The target is a type II toxin-antitoxin system toxin of the RelE/ParE family, from Myxococcota, and the sequence used here may be a single domain of it. Its binding site combines largely nonpolar strands, helices bearing both hydrophobic and acidic side chains, and neighboring loops. The binder is a nanobody, numbered sequentially along its chain rather than by an antibody convention.

Target sequence: MTTVVVVADAEEQLTEIVHWWFEHRREAPMLVLEEFERCVTLLEHTPDVGTSFRRARIPGVRRVLLGRTKHFVYYVHDAAHDVVYVIAVWGAPLGGDPLLRTPR

Starting nanobody: QVQLQESGGGLVQPGGSLRLSCAASGSTFNIAIMGWYRQAPGKQREQVATIYRFGFAKYADSVKGRFTISRDNAKNTVYLQMNSLKPEDTAVYYCNAVRLIGPLTPEHSWGQGTQVTVSS

The predicted pose of the binder on its target:
């Protein structure tokens, strides 16, 4: 089972999104966090399931759509260490790409 | 390097409760994940609960609703509150931490384990 870690930049993005949903989507305040939990479980078992995202500055980036909240989870699978790094969480409706740089 | 010290294991009757603690020391900067795994005799080690630095927690299906993981980032300590214990929860419980020591560079650390026994 693959370890899924969330890097500092992605933690900040996810925290802001969760906070926003909790405050502004009172009908389903936990939805984005629930979708993220299912995504983590999916990546733990099937780390290569995401769609390749070739416009990233680092190689090997994939993404998974959170279908209900319309956010992508961007990640890199390090097969050698059996780790997935979540490097960004970004809103699909915005149409833009996040800045995907080497995570700190 | 991160050193992990577990405490709180023991013998308890079915339906009872225990609280496990695990304190991290040494190079504790940037511990992204802390968690608990368990291994019963003759079985594979399995994930019980993990918690991320930002508070997100995951649980094995077998412990959902009975176990609660929590984390004190200031103390670099993770806790596992185990309620409604069953004989099938009998195992050695291991603390785990994943630290990021550079760009995409993980460091995995494990405790020595603490025995939990649920028996009449």
């Amino acid at each position: 089972m693959t370890t899924v870690v969330v890097v500092a930049d992605a933690e900040e993005q996810l925290t802001e999104i969760v906070h926003w949903w909790f405050e502004h989507r009172r009908e389903a305040p936990m939805l984005v966090l629930e979708e993220f939990e299912r995504c983590v479980t999916l990546l733990e078992h099937t780390p290569d399931v995401g769609t390749s995202f070739r416009r990233a500055r680092i190689p090997g980036v994939r993404r998974v759509l959170l279908g209900r909240t319309k956010h992508f989870v961007y990640y890199v699978h390090d097969a050698a260490h059996d780790v997935v790094y979540v490097i960004a969480v970004w809103g699909a409706p915005l149409g833009g790409d996040p800045l995907l740089r080497t995570p700190r | 390097q991160v050193q992990l010290q577990e405490s709180g294991g023991g013998l308890v009757q079915p339906g009872g409760s225990l609280r496990l603690s695990c304190a991290a020391s040494g190079s504790t900067f940037n511990i992204a994940i802390m968690g608990w795994y368990r291994q019963a005799p003759g079985k594979q080690r399995e994930q019980v609960a993990t918690i991320y630095r930002f508070g997100f927690a995951k649980y094995a299906d077998s412990v959902k609703g009975r176990f609660t993981i929590s984390r004190d980032n200031a103390k670099n300590t993770v806790y596992l509150q185990m309620n409604s214990l069953k004989p099938e929860d009998t195992a050695v419980y291991y603390c785990n931490a994943v630290r990021l020591i550079g760009p995409l560079t993980p460091e995995h650390s494990w405790g020595q384990g603490t025995q939990v026994t649920v028996s009449s």

All structures here are computed, and every effect comes from comparing predicted interfaces rather than from measurement. Each step makes one substitution in the parent sequence, meaning the best design up to that point.

The first step substitutes L to F at position 104, in CDR3, and the binder is now predicted to bind the target more readily. Leucine lies against the target's Y85 and P103 and makes a backbone hydrogen bond with Y85. Phenylalanine keeps all of this and also reaches the target's I58 and V76. The broader ring probably fills this hydrophobic patch more completely, outweighing contacts lost elsewhere between binder F56 and target V40 and between binder L100 and target V7. F104 enters the parent sequence.

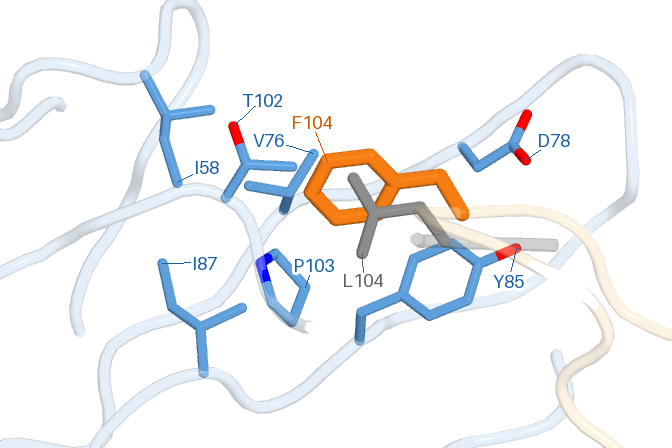
L to F at position 104 beside target I58, V76, Y85 and P103, with the old side chain gray, the new one orange and target residues blue. These views use one predicted model apiece and draw its polar contacts as dashes; only those that persist from model to model count as bonds in the text.

With F to W at position 54, in CDR2, the modelled variant seems to bind more strongly than the parent sequence. Phenylalanine touches the target's V6, E11 and L14. Tryptophan exchanges L14 for F36 and adds a hydrogen bond to E37, so the indole plausibly suits this spot by offering both a nonpolar face and an NH donor. Nearby contacts shift too: the binder's Y52 moves from target V5 and V6 toward V40, its I33 leaves V5, and its F56 and L100 regain their lost partners. W54 is carried forward.

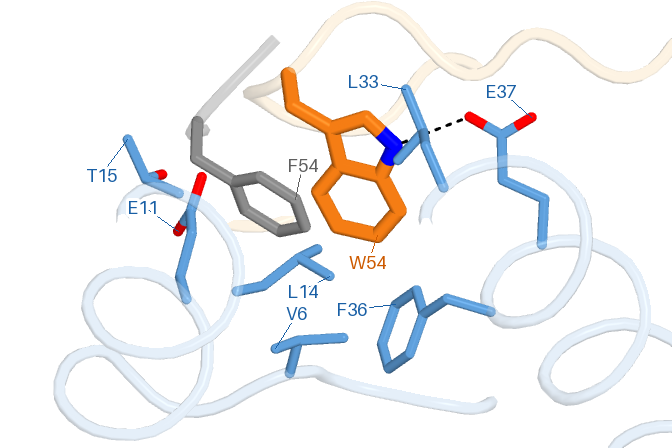
F to W at position 54, with target V6, E11, L14, F36 and E37.

For V to E at position 98, in CDR3, affinity is estimated to be far lower than that of the parent sequence. Valine only grazes the target's V5, and the glutamate variant cannot be placed on the target reliably. A charge beside a nonpolar strand may be costly, or valine may support the loop's shape, but the contacts do not settle the cause. V98 stays.

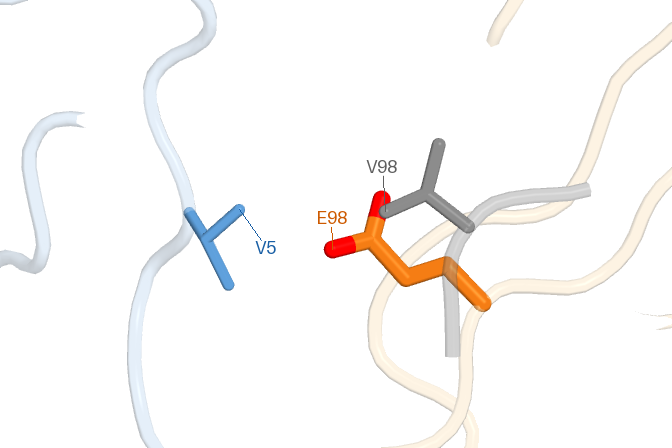
V to E at position 98, with target V5.

The variant with F to L at position 56, in CDR2, is expected to lose much of its affinity. Both side chains rest against the target's E37 and V40, but with leucine the binder's W54 no longer hydrogen bonds to E37. The flat ring may cover the helix better and help hold its neighbor in position. The parent sequence keeps F56.

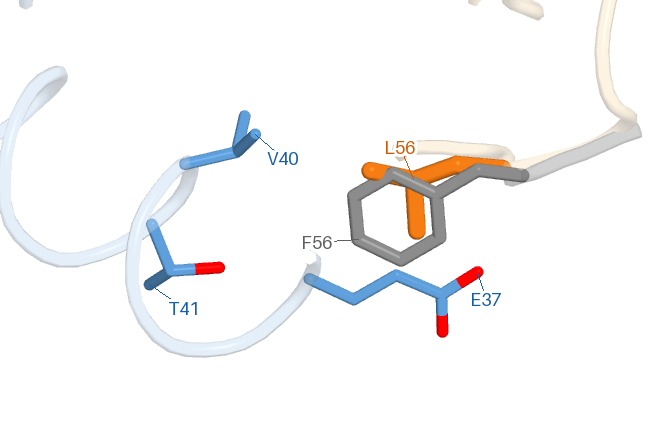
F to L at position 56, with target E37, V40 and T41.

Substituting R to V at position 53, also in CDR2, yields a much looser binder in the prediction. Arginine lies along the target's E11 and forms a salt bridge with it. Valine, short and uncharged, scarcely reaches that glutamate, and the missing ion pair is the likely cost. R53 is retained.

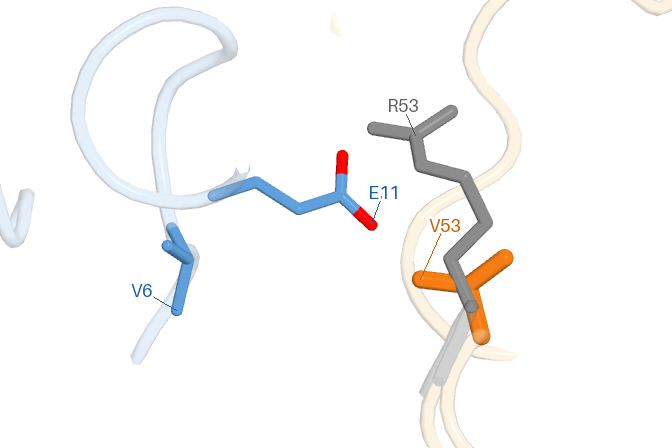
R to V at position 53, with target V6 and E11.

Following R to Y at position 53, computed affinity decreases sharply relative to the parent sequence. No dependable binding geometry emerges, so the new contacts are unknown. Taken with valine, tyrosine suggests that bulk alone is not enough and that the target's E11 favors a positive partner. Arginine again stays.

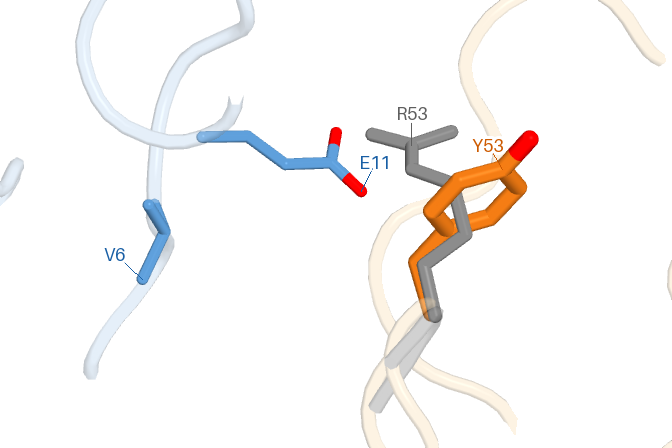
R to Y at position 53, with target V6 and E11.

The next step substitutes P to V at position 106, in CDR3, and the binder is now predicted to engage the target more readily. Proline and valine both sit against the target's Y85, and the only other difference is that binder L100 loses touch with target V5. The contacts therefore do not explain the gain, although valine's preference for an extended backbone might suit a segment lying beside a strand. V106 joins the parent sequence.

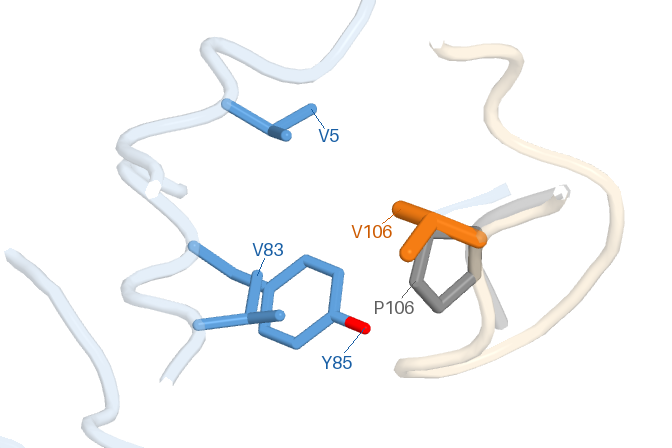
P to V at position 106, with target V5, V83 and Y85.

The variant with L to E at position 100, in CDR3, appears in the model to bind about as strongly as the parent sequence. Leucine touches the target's V7 and Y85, whereas glutamate touches V5 and V7. Its methylene groups may supply nonpolar contact while the charged tip remains in water. With no clear gain, L100 stays.

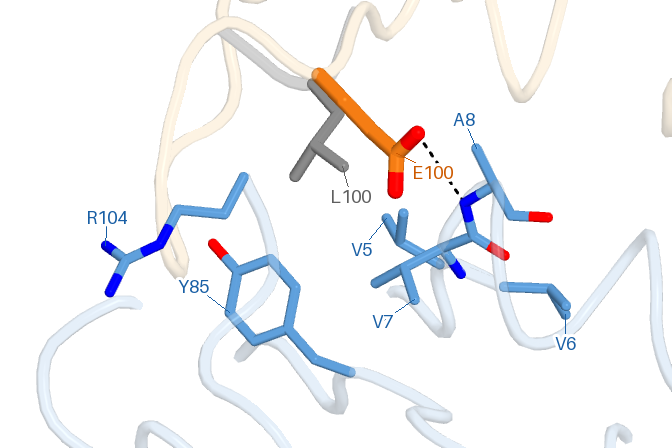
L to E at position 100, with target V5, V7 and Y85.

For Y to M at position 52, in CDR2, estimated affinity falls far below that of the parent sequence. Tyrosine contacts the target's V4 and V40 and hydrogen bonds to the backbone of V4. Methionine reaches the same valines but lacks that bond, and binder K58 also lies less closely against target E44. Nonpolar contact alone seems insufficient here, so Y52 is kept.

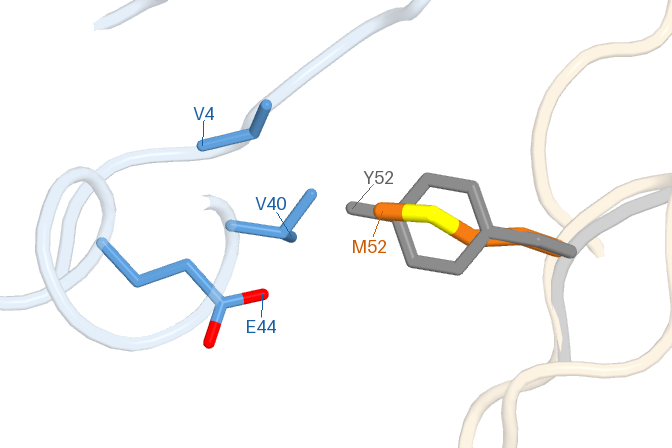
Y to M at position 52, with target V4, V40 and E44.

The variant with W to R at position 54 is expected to lose affinity. Tryptophan in the current parent sequence lies against the target's V6 and F36 and hydrogen bonds to E37. Arginine turns instead to E11 and E12, making a backbone hydrogen bond with E11. Meanwhile the binder's Y52 slides from target V4 and V40 to V5 and V6, its I33 meets V5, and its R53 loses close contact with E11. The acidic neighbors apparently do not compensate for leaving the indole's niche empty, and W54 remains.

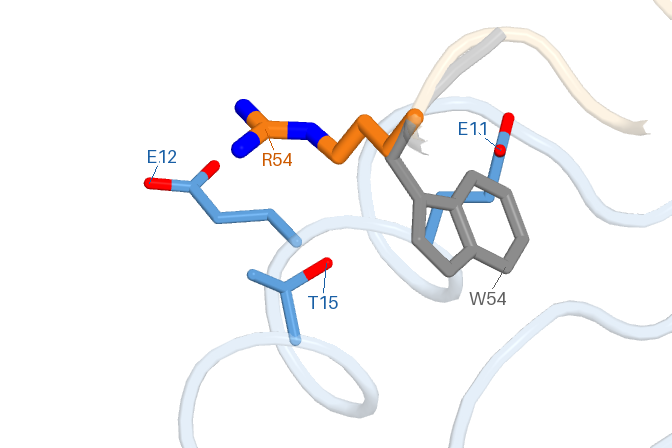
W to R at position 54, with the old binder laid onto the new pose and target E11, E12 and T15 drawn.

Substituting T to S at position 105, in CDR3, yields a binder predicted to be equivalent to the parent sequence. Both residues make a backbone hydrogen bond with the target's Y85, an interaction that presumably has little need of threonine's methyl group. T105 is left in place.

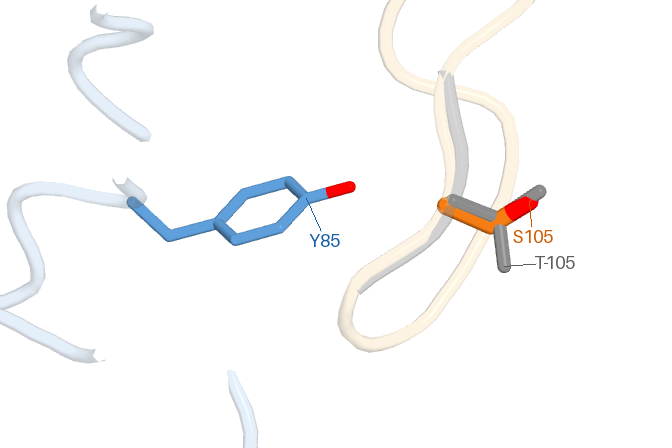
T to S at position 105, with target Y85.

Following I to L at position 33, in CDR1, computed affinity is maintained. Each isomer only brushes the target's T3 and V4, so moving the branch point probably changes little at the interface. The parent sequence keeps I33.

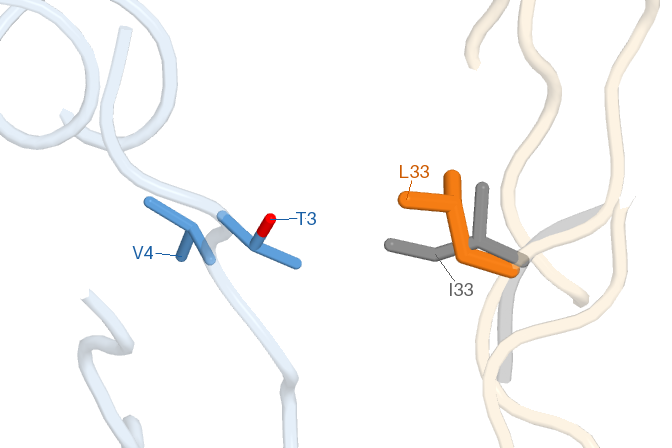
I to L at position 33, with target T3 and V4.

Another step substitutes W to Y at position 54, and the binder is now predicted to bind far less readily. Tyrosine preserves contact with the target's V6 and F36, adds L14 and E11, and makes a backbone hydrogen bond with E11, while binder Y52 gains contact with target V6. The hydrogen bond to E37, however, disappears. Phenylalanine, arginine and tyrosine all lack it and all fare worse than tryptophan, which suggests that this bond and the indole's fit matter more than touching additional residues. W54 stays.

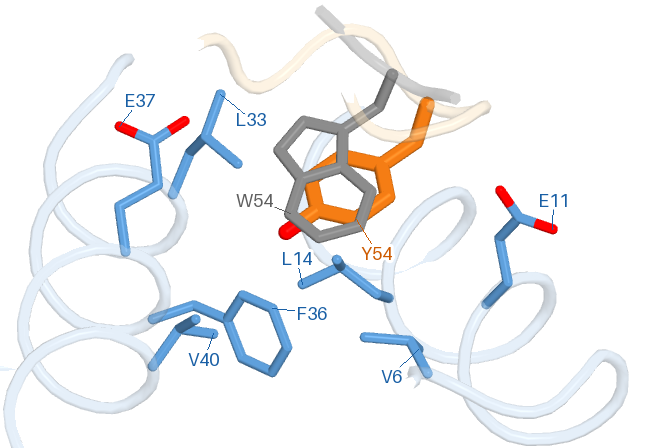
W to Y at position 54, with target V6, E11, L14, F36 and E37.

With K to G at position 58, in CDR2, the modelled variant seems to bind far less strongly than the parent sequence. Lysine hydrogen bonds to the target's T41 and lies against E44, forming a salt bridge with it. The glycine variant has no trustworthy placement on the target. Glycine cannot make those side-chain interactions and may also loosen the binder's backbone. K58 is retained.

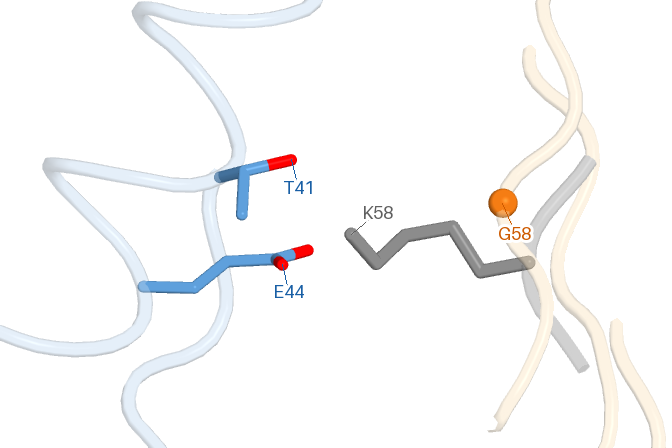
K to G at position 58, with target T41 and E44.

For K to R at position 58, affinity is estimated to be close to that of the parent sequence. Arginine keeps the salt bridge with the target's E44 but gives up lysine's close packing there and its hydrogen bond to T41, and binder R53 sits less snugly against target E11. Set beside glycine, this points to the positive charge as the important feature. Lysine remains in the parent sequence.

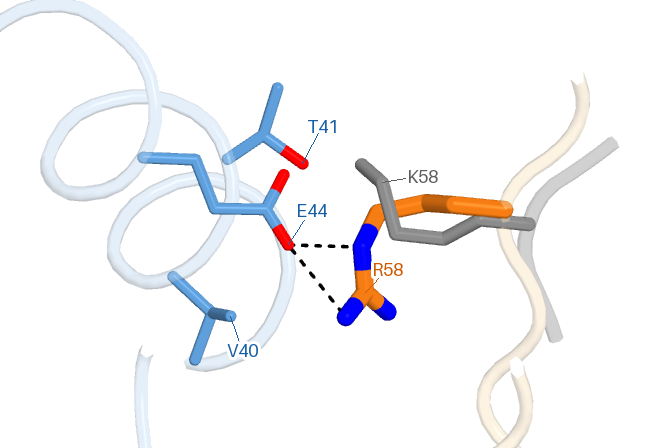
K to R at position 58, with target V40, T41 and E44.

The variant with Y to K at position 52 is expected to lose much of its affinity. Tyrosine lies between the target's V4 and V40, bonded to the V4 backbone, whereas lysine gives no reliable model of the complex. Like methionine, it lacks the rigid ring that positions a hydroxyl, and it would probably also bring a charge between nonpolar side chains. Y52 stays.

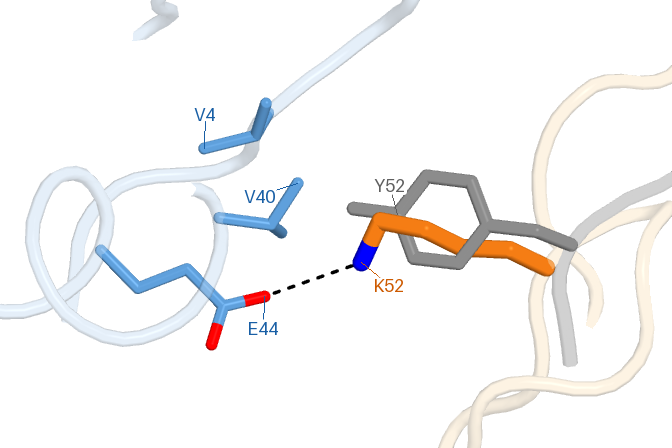
Y to K at position 52, with target V4, V40 and E44.

The best design overall carries L to F at position 104, F to W at position 54 and P to V at position 106. Its interface is modelled with confidence, and it is predicted to bind far better than the starting nanobody.

Final nanobody: QVQLQESGGGLVQPGGSLRLSCAASGSTFNIAIMGWYRQAPGKQREQVATIYRWGFAKYADSVKGRFTISRDNAKNTVYLQMNSLKPEDTAVYYCNAVRLIGPFTVEHSWGQGTQVTVSS

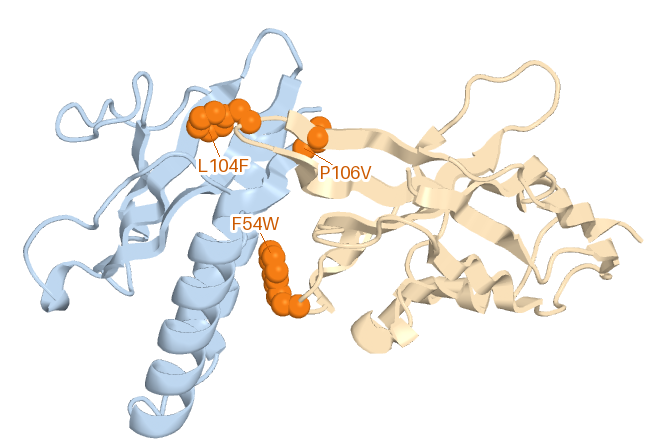
The whole final complex, with the target pale blue, the binder pale orange and the side chains that differ from the start as orange spheres.

For this target, the predictions favor a CDR2 that combines aromatic and basic side chains. Binder Y52 hydrogen bonds to the backbone of target V4, W54 fits against V6 and F36 while bonding to E37, and F56 covers E37 and V40. On either side, arginine at binder position 53 pairs with target E11, and lysine or arginine at position 58 pairs with E44.

In CDR3, the predictions favor phenylalanine at position 104 for the patch formed by target I58, V76, Y85 and P103, valine over proline at 106, and preserved backbone hydrogen bonds between positions 104 and 105 and target Y85. There is room for leucine at 33, glutamate at 100 and serine at 105. The changes they disfavor are removing the positive charge at 53 or 58, placing glutamate at 98, and replacing the CDR2 aromatics, even with side chains that reach the same target residues.